# Antibody variants against an archaeal Lrp/AsnC regulator

The target was an Lrp/AsnC family transcriptional regulator from Archaea.

Target sequence: MAKLSKAKRGKKRWIGLMIDQKPISRSILEEKIDETMQGIDWKLYDLVGSDLHTVAILKTSLGDSQEAKDRINSIEGISTLTTSGKIRLVRERLSINK

Starting antibody Fv, numbered sequentially along each chain: VH: QVQLVQSGAEVKKPGASVKVSCKASGYTFTKLWINWMRQAPGQGLEWMGWILVVLAAPTYADKFQGRVTFTLDTSISTAYMELSRLRSDDTAVYYCARIYMGNISTAPLDIWGQGTLVTVSS VL: DVVMTQSPLSLPVTLGQPASISCRSSQSVVEDDGDNDLHWYLQKPGQSPQLLIYEASKRFSGVPDRFSGSGSGTDFTLKISRVEAEDVGVYYCMQGLHIPITFGQGTKLEIK

Computed backbone of the complex, before any changes:
Amino acid sequence: MAKLSKAKRGKKRWIGLMIDQKPISRSILEEKIDETMQGIDWKLYDLVGSDLHTVAILKTSLGDSQEAKDRINSIEGISTLTTSGKIRLVRERLSINK
Amino acid sequence: QVQLVQSGAEVKKPGASVKVSCKASGYTFTKLWINWMRQAPGQGLEWMGWILVVLAAPTYADKFQGRVTFTLDTSISTAYMELSRLRSDDTAVYYCARIYMGNISTAPLDIWGQGTLVTVSS
Amino acid sequence: DVVMTQSPLSLPVTLGQPASISCRSSQSVVEDDGDNDLHWYLQKPGQSPQLLIYEASKRFSGVPDRFSGSGSGTDFTLKISRVEAEDVGVYYCMQGLHIPITFGQGTKLEIK
């Protein structure tokens, strides 16, 4: 089995999320995510709402990225939009000016 | 059937504005980006920008910043592109296109509108 | 801005023969995760562009397997193993990693 190189093991992924409920509190969103993300280190960044939706950014490791996306997409009302190794690219794609 | 249907051809004079519509059907309009491109006669494709529909949040190519506005009417699944202070070199076919859905972290454009010819002549 | 340079710009091909189109970017279009943000489109005469190949090598749904893409980083190639009459049109590469998104100049494929 191929292992991630030393340089790749420290890499992070930034996953843009869409939440169909608006607005949702950070604590409620974190609880929903935590229920499915056992064994994966993650952290929420940028939580931006509109009248109908919330968008957020979730950080995880490169190695966990695909499984994290699969688990997030299994949550009713939550889906992934975009992923990058750089939060600046995710913010740009989501049109977040921070 | 997924489609983007654009408004019809327009003839404009220099200094005017044009507003092109792009109506989406067959998919969840709010989850994706709508991109705008143009193609001058006999020329290649040029990206004008995109709008993230869920936030109504546009990004404009620097070349068009200040002259282009992207807007939405989500009640009818329609995106709009308005280009102001038109000049003869704005004569082009204008296209809308969506970013491909799925597990792709990149920006391929899988569905394109049919194009809207805008002619700017005195 | 990332400049996408296609070669050749005009490609006359005998029906049934292979064709190859090169696309070179002025900067890398590879994400850290290895995905190439490089896509190929065909614009048939009088039509809007249609997606052929995404992420350098993945065929879009419904695209015949005579089309293939390869390359990484800055150098990419689209190949048609056996050109058919319906393949006539202008081929564009596009990078989607860097804002602004940019296209190659186009390669006009014609049957000679």

Every structure and effect on binding described here was computed rather than measured.

## The heavy-chain loops

Design 1 put heavy-chain alanine in place of Thr30, leucine in place of Lys31, and asparagine in place of both Met101 and Ala107. Thr30 had grazed target Met18 and His53, Lys31 had rested on Met18, and the others had lacked steady contacts. Following these edits, the antibody was predicted to bind more strongly, and it became the running best.

Ala30 settled against target His53 and Leu31 spanned Met18 and Leu81, while the asparagines only brushed the target. Leucine plausibly suited this nonpolar patch better than charged lysine, though no edit was tested alone.

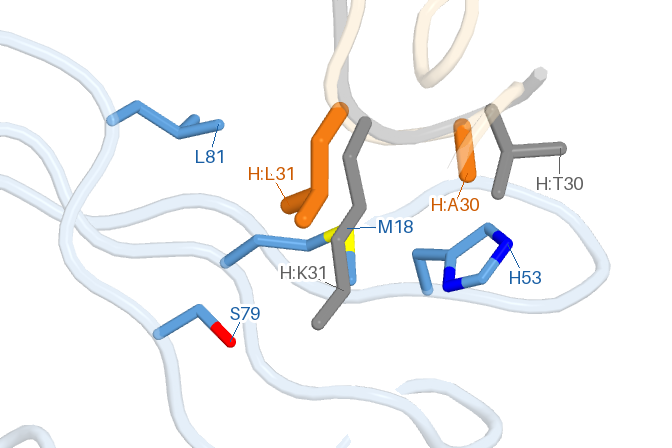
Heavy-chain leucine in place of Lys31 and alanine in place of Thr30, with old side chains gray, new ones orange, and target residues including Met18, His53 and Leu81 blue. In every panel, a dashed line is a polar contact in that particular model; the text follows the consensus of the predictions, so the two can differ.

Design 2 put heavy-chain alanine in place of Val54, which had touched target Met18, His53 and Val55. For this variant, predicted binding improved, and the edit was carried forward. Ala54 traded that packing for a hydrogen bond from its backbone to target Ser50. A smaller side chain may have let the loop sit more comfortably.

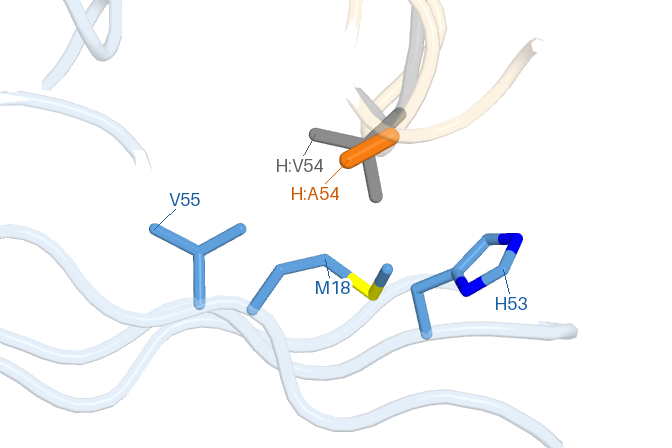
Heavy-chain alanine in place of Val54, near target Met18, His53 and Val55.

Design 3 put heavy-chain serine in place of Leu32, which had no stable contact, and arginine in place of Gly102, whose backbone had hydrogen-bonded to target Thr80 and Leu81. In simulations, this variant was predicted to bind more favorably than the running best and replaced it. Arg102 hydrogen-bonded to target Asn73 and the Thr80 backbone, while Ser32 stayed unengaged. Heavy-chain Ala30 and Ala54 now met target Met18, so either edit may have helped by shifting the loops.

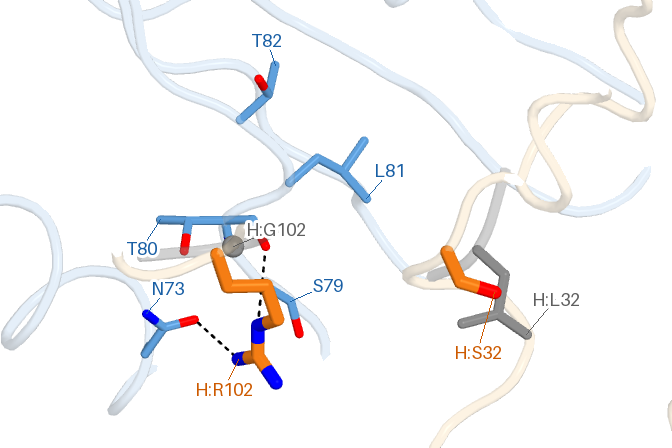
Heavy-chain arginine in place of Gly102 and serine in place of Leu32, with target Asn73 and Thr80.

## Light-chain contacts and the neighboring heavy-chain loops

Design 4 put light-chain leucine in place of Ile99, which had leaned on target Glu92. Following this edit, the antibody was expected to bind about as strongly as before, so Ile99 stayed. Leucine, similar in size and character, made the same contact.

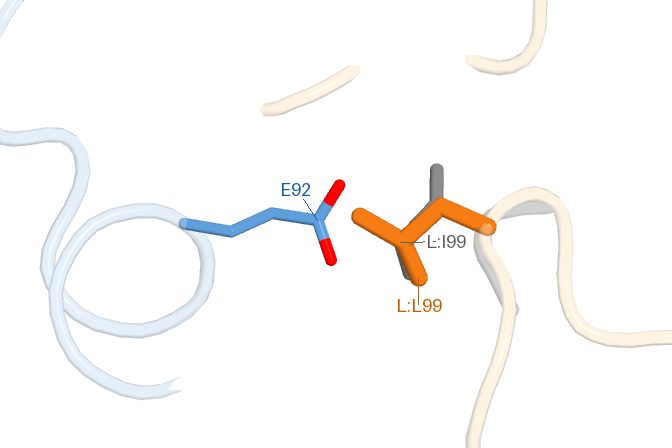
Light-chain leucine in place of Ile99, beside target Glu92.

Design 5 put heavy-chain leucine in place of Ala54 and aspartate in place of Ser105. Ala54 had touched target Met18, and the backbones of Ala54 and Ser105 had hydrogen-bonded to target His53 and Arg93, respectively. For this variant, modelled binding deteriorated. Leu54 lay against target Met18 and His53, and Asp105 formed a salt bridge with target Lys69, but light-chain Glu31 lost its bridge to Arg93. That loss, or bulk at position 54, may have outweighed the gains.

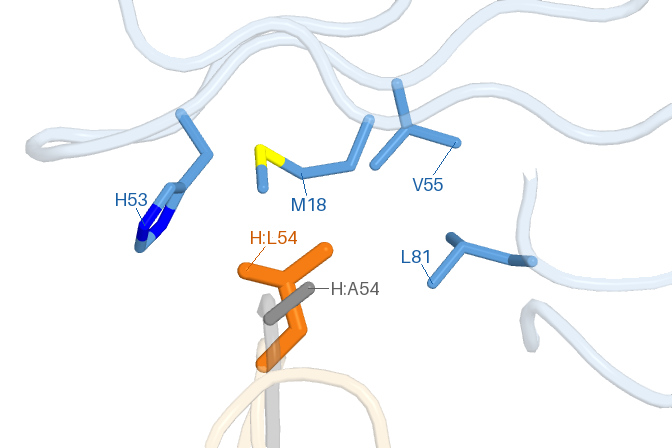
Heavy-chain leucine in place of Ala54, near target Met18 and His53.

Design 6 put tyrosine in place of heavy-chain Ser105 and glycine in place of light-chain Glu31. Both had engaged target Arg93, and Glu31 had also hydrogen-bonded to target Ser84. In simulations, the variant was predicted to bind less favorably than the running best. Tyr105 kept the backbone bond and reached target Arg13 and Thr83, but Gly31 held nothing steadily. Removing the glutamate's salt bridge and hydrogen bond was a plausible cost.

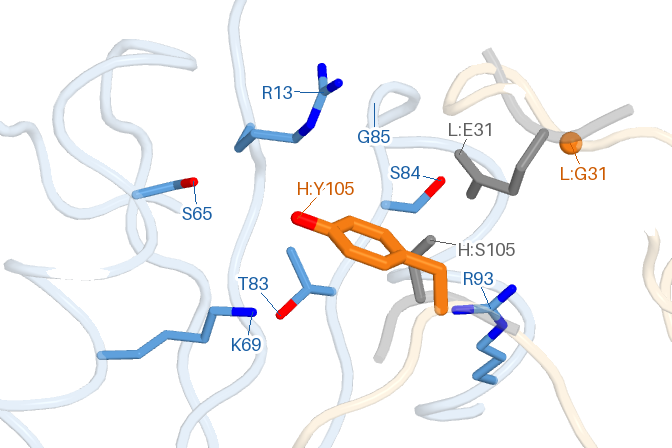
Tyrosine in place of heavy-chain Ser105 and glycine in place of light-chain Glu31, near target Arg13, Ser84 and Arg93.

Design 7 put heavy-chain tryptophan in place of both Leu55 and Asn107, heavy-chain glutamine in place of Arg102, and light-chain isoleucine in place of Leu97. On the target, Leu55 had touched Val55, Asn107 had grazed Arg93, Arg102 had bonded to Asn73 and Thr80, and Leu97 had met Leu89. Following these edits, the antibody was predicted to bind far more weakly.

Both tryptophans added contacts and Ile97 kept its partner, but Gln102 only skimmed the surface and heavy-chain Trp50 lost target Arg93. The large rings may have disturbed the surrounding fit.

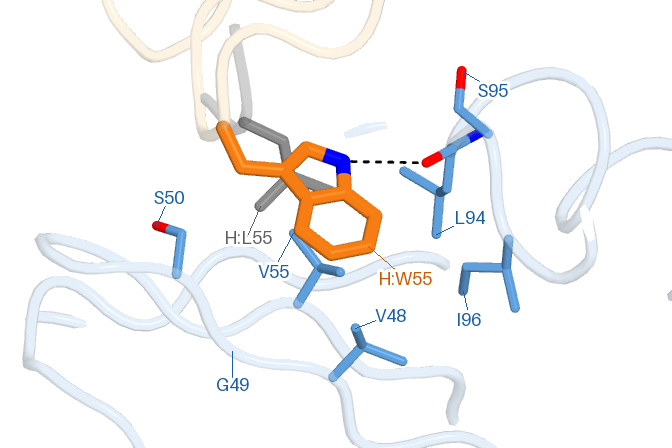
Heavy-chain tryptophan in place of Leu55, near target Ser50, Val55 and Leu94.

## Heavy-chain CDR-H2 and CDR-H3

Design 8 put heavy-chain aspartate in place of Ala54 and asparagine in place of Leu55, where the old side chains had touched target Met18 and Val55. For this variant, computed binding deteriorated sharply. The complex could not be modelled reliably, leaving its contacts unknown. Stripping water from short polar side chains beside a nonpolar patch may have been costly.

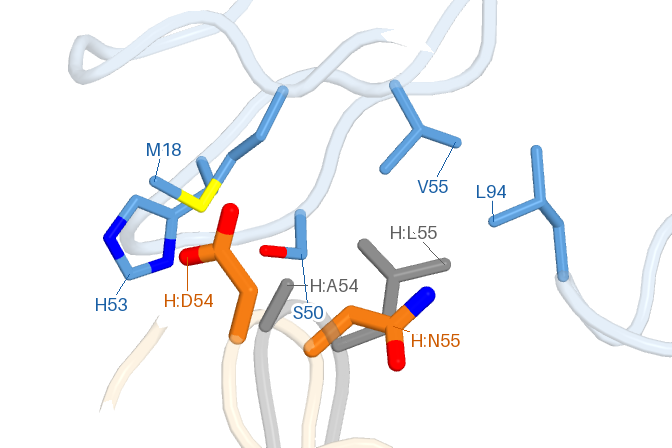
Heavy-chain aspartate in place of Ala54 and asparagine in place of Leu55, laid onto the earlier design's pose near target Met18 and Val55.

Design 9 put heavy-chain tryptophan in place of Leu52, which had rested against target Leu94. In simulations, the variant was computed to bind far less favorably than the running best. Trp52 engaged target Leu81 and Leu94, but heavy-chain Leu31 and Trp33 both lost Leu81. The larger ring apparently gained contact by crowding out its neighbors.

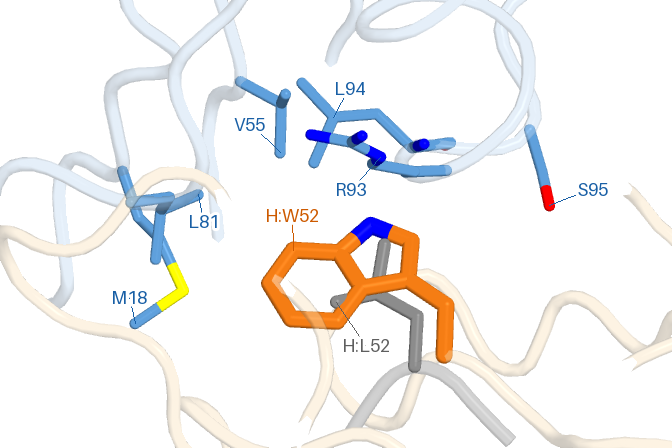
Heavy-chain tryptophan in place of Leu52, near target Leu81 and Leu94.

Design 10 put heavy-chain arginine in place of Leu55, the partner of target Val55. Following this edit, predicted binding was about as strong as before, and Leu55 stayed. Arg55 touched target Ser50 and Val55 and hydrogen-bonded to the Leu94 and Ser95 backbone. Its long hydrocarbon stem probably stood in for leucine.

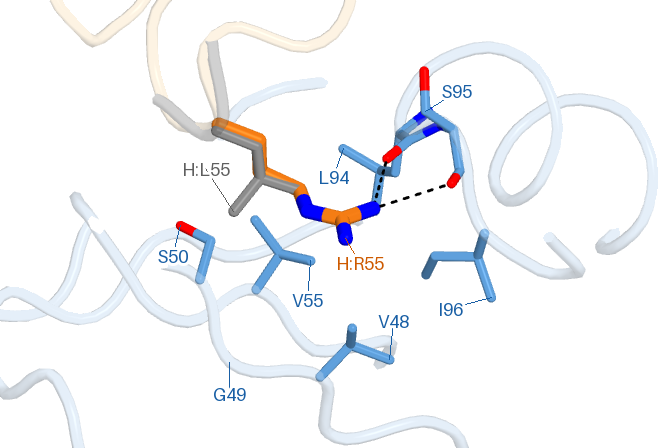
Heavy-chain arginine in place of Leu55, near target Val55, Leu94 and Ser95.

Design 11 put heavy-chain serine in place of Arg102, which had hydrogen-bonded to target Asn73 and Thr80. For this variant, modelled binding persisted essentially unchanged, and Arg102 stayed. Ser102 bonded to Thr80 through its own backbone, suggesting that arginine's side-chain bonds were dispensable.

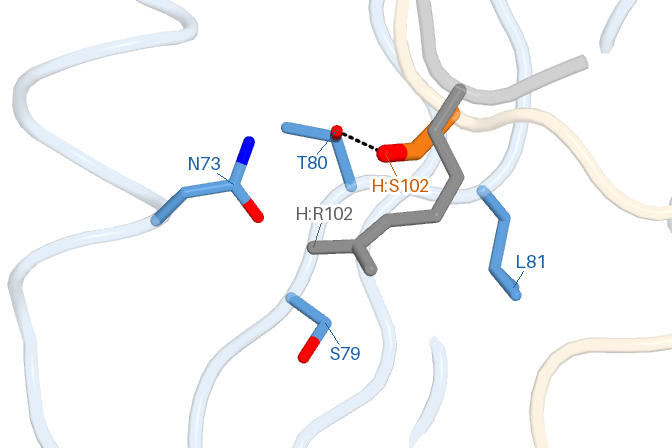
Heavy-chain serine in place of Arg102, near target Asn73 and Thr80.

Design 12 put heavy-chain glutamate in place of Leu52 and proline in place of Ser105, the respective partners of target Leu94 and Arg93. In simulations, the variant was predicted to bind far less favorably than the running best. No trustworthy arrangement emerged. Glutamate would bring charge to a nonpolar contact, while proline restricts the backbone and lacks an amide hydrogen, so either could have hurt.

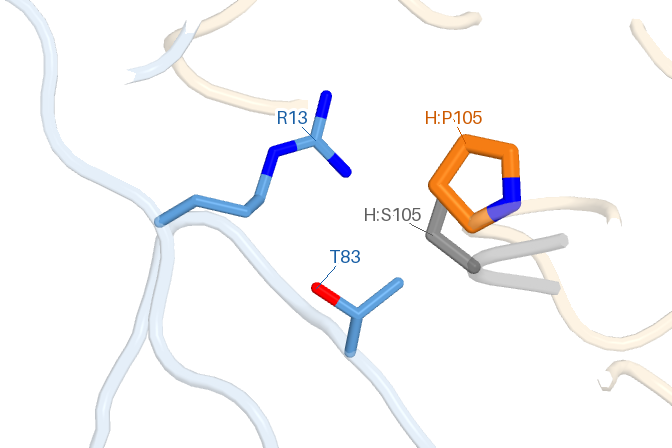
Heavy-chain proline in place of Ser105, near target Arg13 and Thr83.

## The CDR1 loops and their neighbors

Design 13 put heavy-chain methionine in place of Leu31 and isoleucine in place of Ala54, plus light-chain threonine in place of both Asp32 and Asp33. The heavy-chain pair had shared target Met18, Asp32 had touched target Gly85 and Lys86, and Asp33 had salt-bridged target Arg13. Following these edits, the antibody was expected to bind more weakly.

Met31 preserved leucine's contacts and Thr32 added hydrogen bonds, but Thr33 could not keep the salt bridge. Lost charge pairing or the bulkier Ile54 may have been responsible.

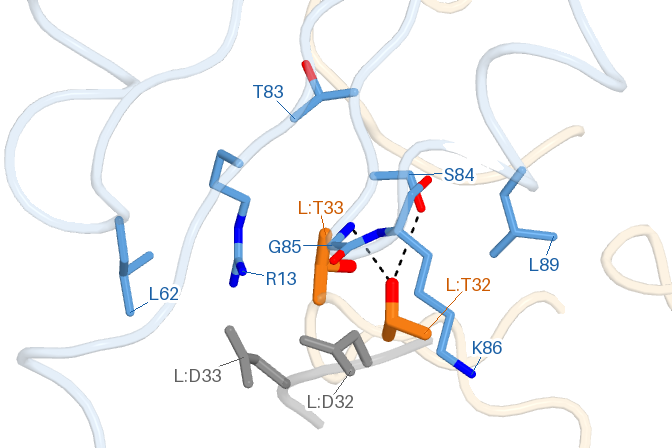
Light-chain threonine in place of Asp32 and Asp33, near target Arg13, Ser84 and Lys86.

Design 14 put heavy-chain tyrosine in place of Trp33, tryptophan in place of Leu52 and histidine in place of Arg102, plus light-chain glutamate in place of Asp33. Trp33 had covered target Leu81, Thr82 and Arg93; the others had engaged Leu94, Asn73 with Thr80, and Arg13, respectively. For this variant, predicted binding deteriorated greatly.

Tyr33 retained only target Arg93, Trp52 met Leu81 instead of Leu94, His102 bonded to Thr80, and Glu33 kept the salt bridge. Trp52 had been damaging alone and probably contributed again.

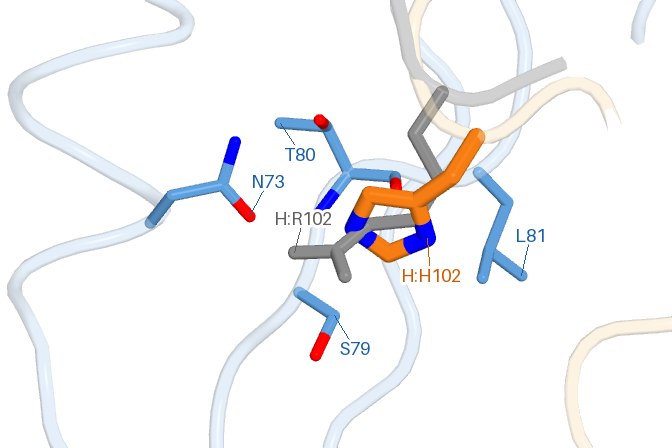
Heavy-chain histidine in place of Arg102, near target Asn73 and Thr80.

Design 15 put heavy-chain lysine in place of Leu31, valine in place of Ala54, glycine in place of Ala56 and aspartate in place of Asn103. Leu31 and Ala54 had touched target Met18, Ala56 had no steady partner, and Asn103 had grazed target Lys69. From simulations, the variant was expected to bind less favorably than the running best.

Lys31 and Val54 still met target Met18, and Gly56 and Asp103 added nothing, while heavy-chain Arg102 lost its hydrogen bonds. Restoring valine likely contributed, given design 2.

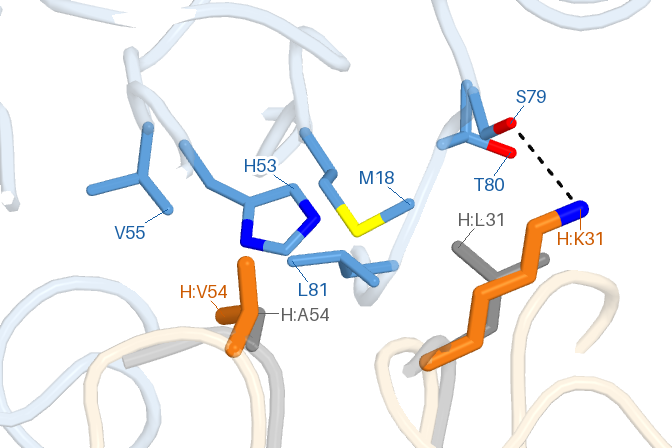
Heavy-chain valine in place of Ala54 and lysine in place of Leu31, near target Met18, His53 and Leu81.

Design 16 put light-chain glutamine in place of Asp32, which had lain against target Gly85 and Lys86. Following this edit, the antibody was predicted to bind about as strongly as before, and Asp32 stayed. Gln32 touched only Gly85, suggesting that negative charge mattered little here.

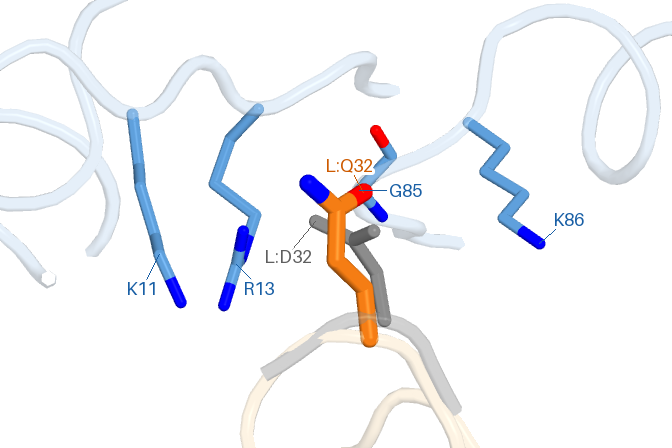
Light-chain glutamine in place of Asp32, near target Gly85 and Lys86.

## The whole interface

Design 3 was the overall best, with far better predicted binding than the start. It carried heavy-chain Ala30, Leu31, Ser32, Ala54, Asn101, Arg102 and Asn107.

Its sequence: VH: QVQLVQSGAEVKKPGASVKVSCKASGYTFALSWINWMRQAPGQGLEWMGWILVALAAPTYADKFQGRVTFTLDTSISTAYMELSRLRSDDTAVYYCARIYNRNISTNPLDIWGQGTLVTVSS VL: DVVMTQSPLSLPVTLGQPASISCRSSQSVVEDDGDNDLHWYLQKPGQSPQLLIYEASKRFSGVPDRFSGSGSGTDFTLKISRVEAEDVGVYYCMQGLHIPITFGQGTKLEIK

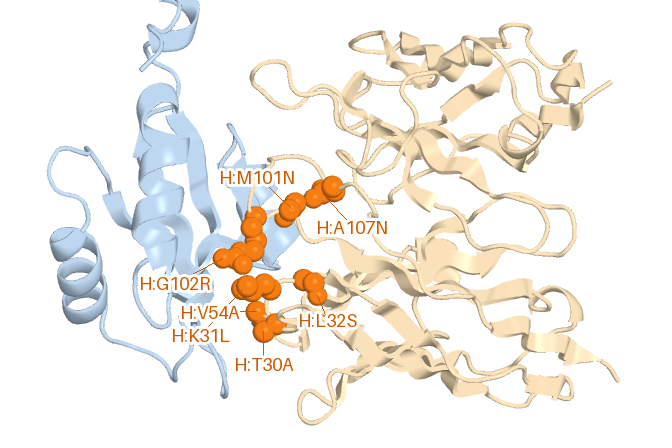
The final complex, with the target pale blue, the antibody pale orange, and side chains that differ from the start as orange spheres.

The predictions favored closely fitted nonpolar side chains over target Met18, Leu81 and Leu94: heavy-chain Leu31, Trp33, Leu52 and Ala54. Single edits supported alanine over valine at 54 and leucine over tryptophan at 52. Heavy-chain Trp50 and the Ser105 backbone engaged target Arg93, while acidic light-chain residues at 31 and 33 paired with target Arg93 and Arg13, although none of these was tested alone.

Heavy-chain position 55 accepted leucine or arginine, and 102 arginine or serine; light-chain 32 and 99 tolerated modest edits. The predictions disfavored extra bulk at heavy-chain 52 and 54, and combinations that put short polar or acidic groups against the nonpolar patch or removed the light-chain salt bridges.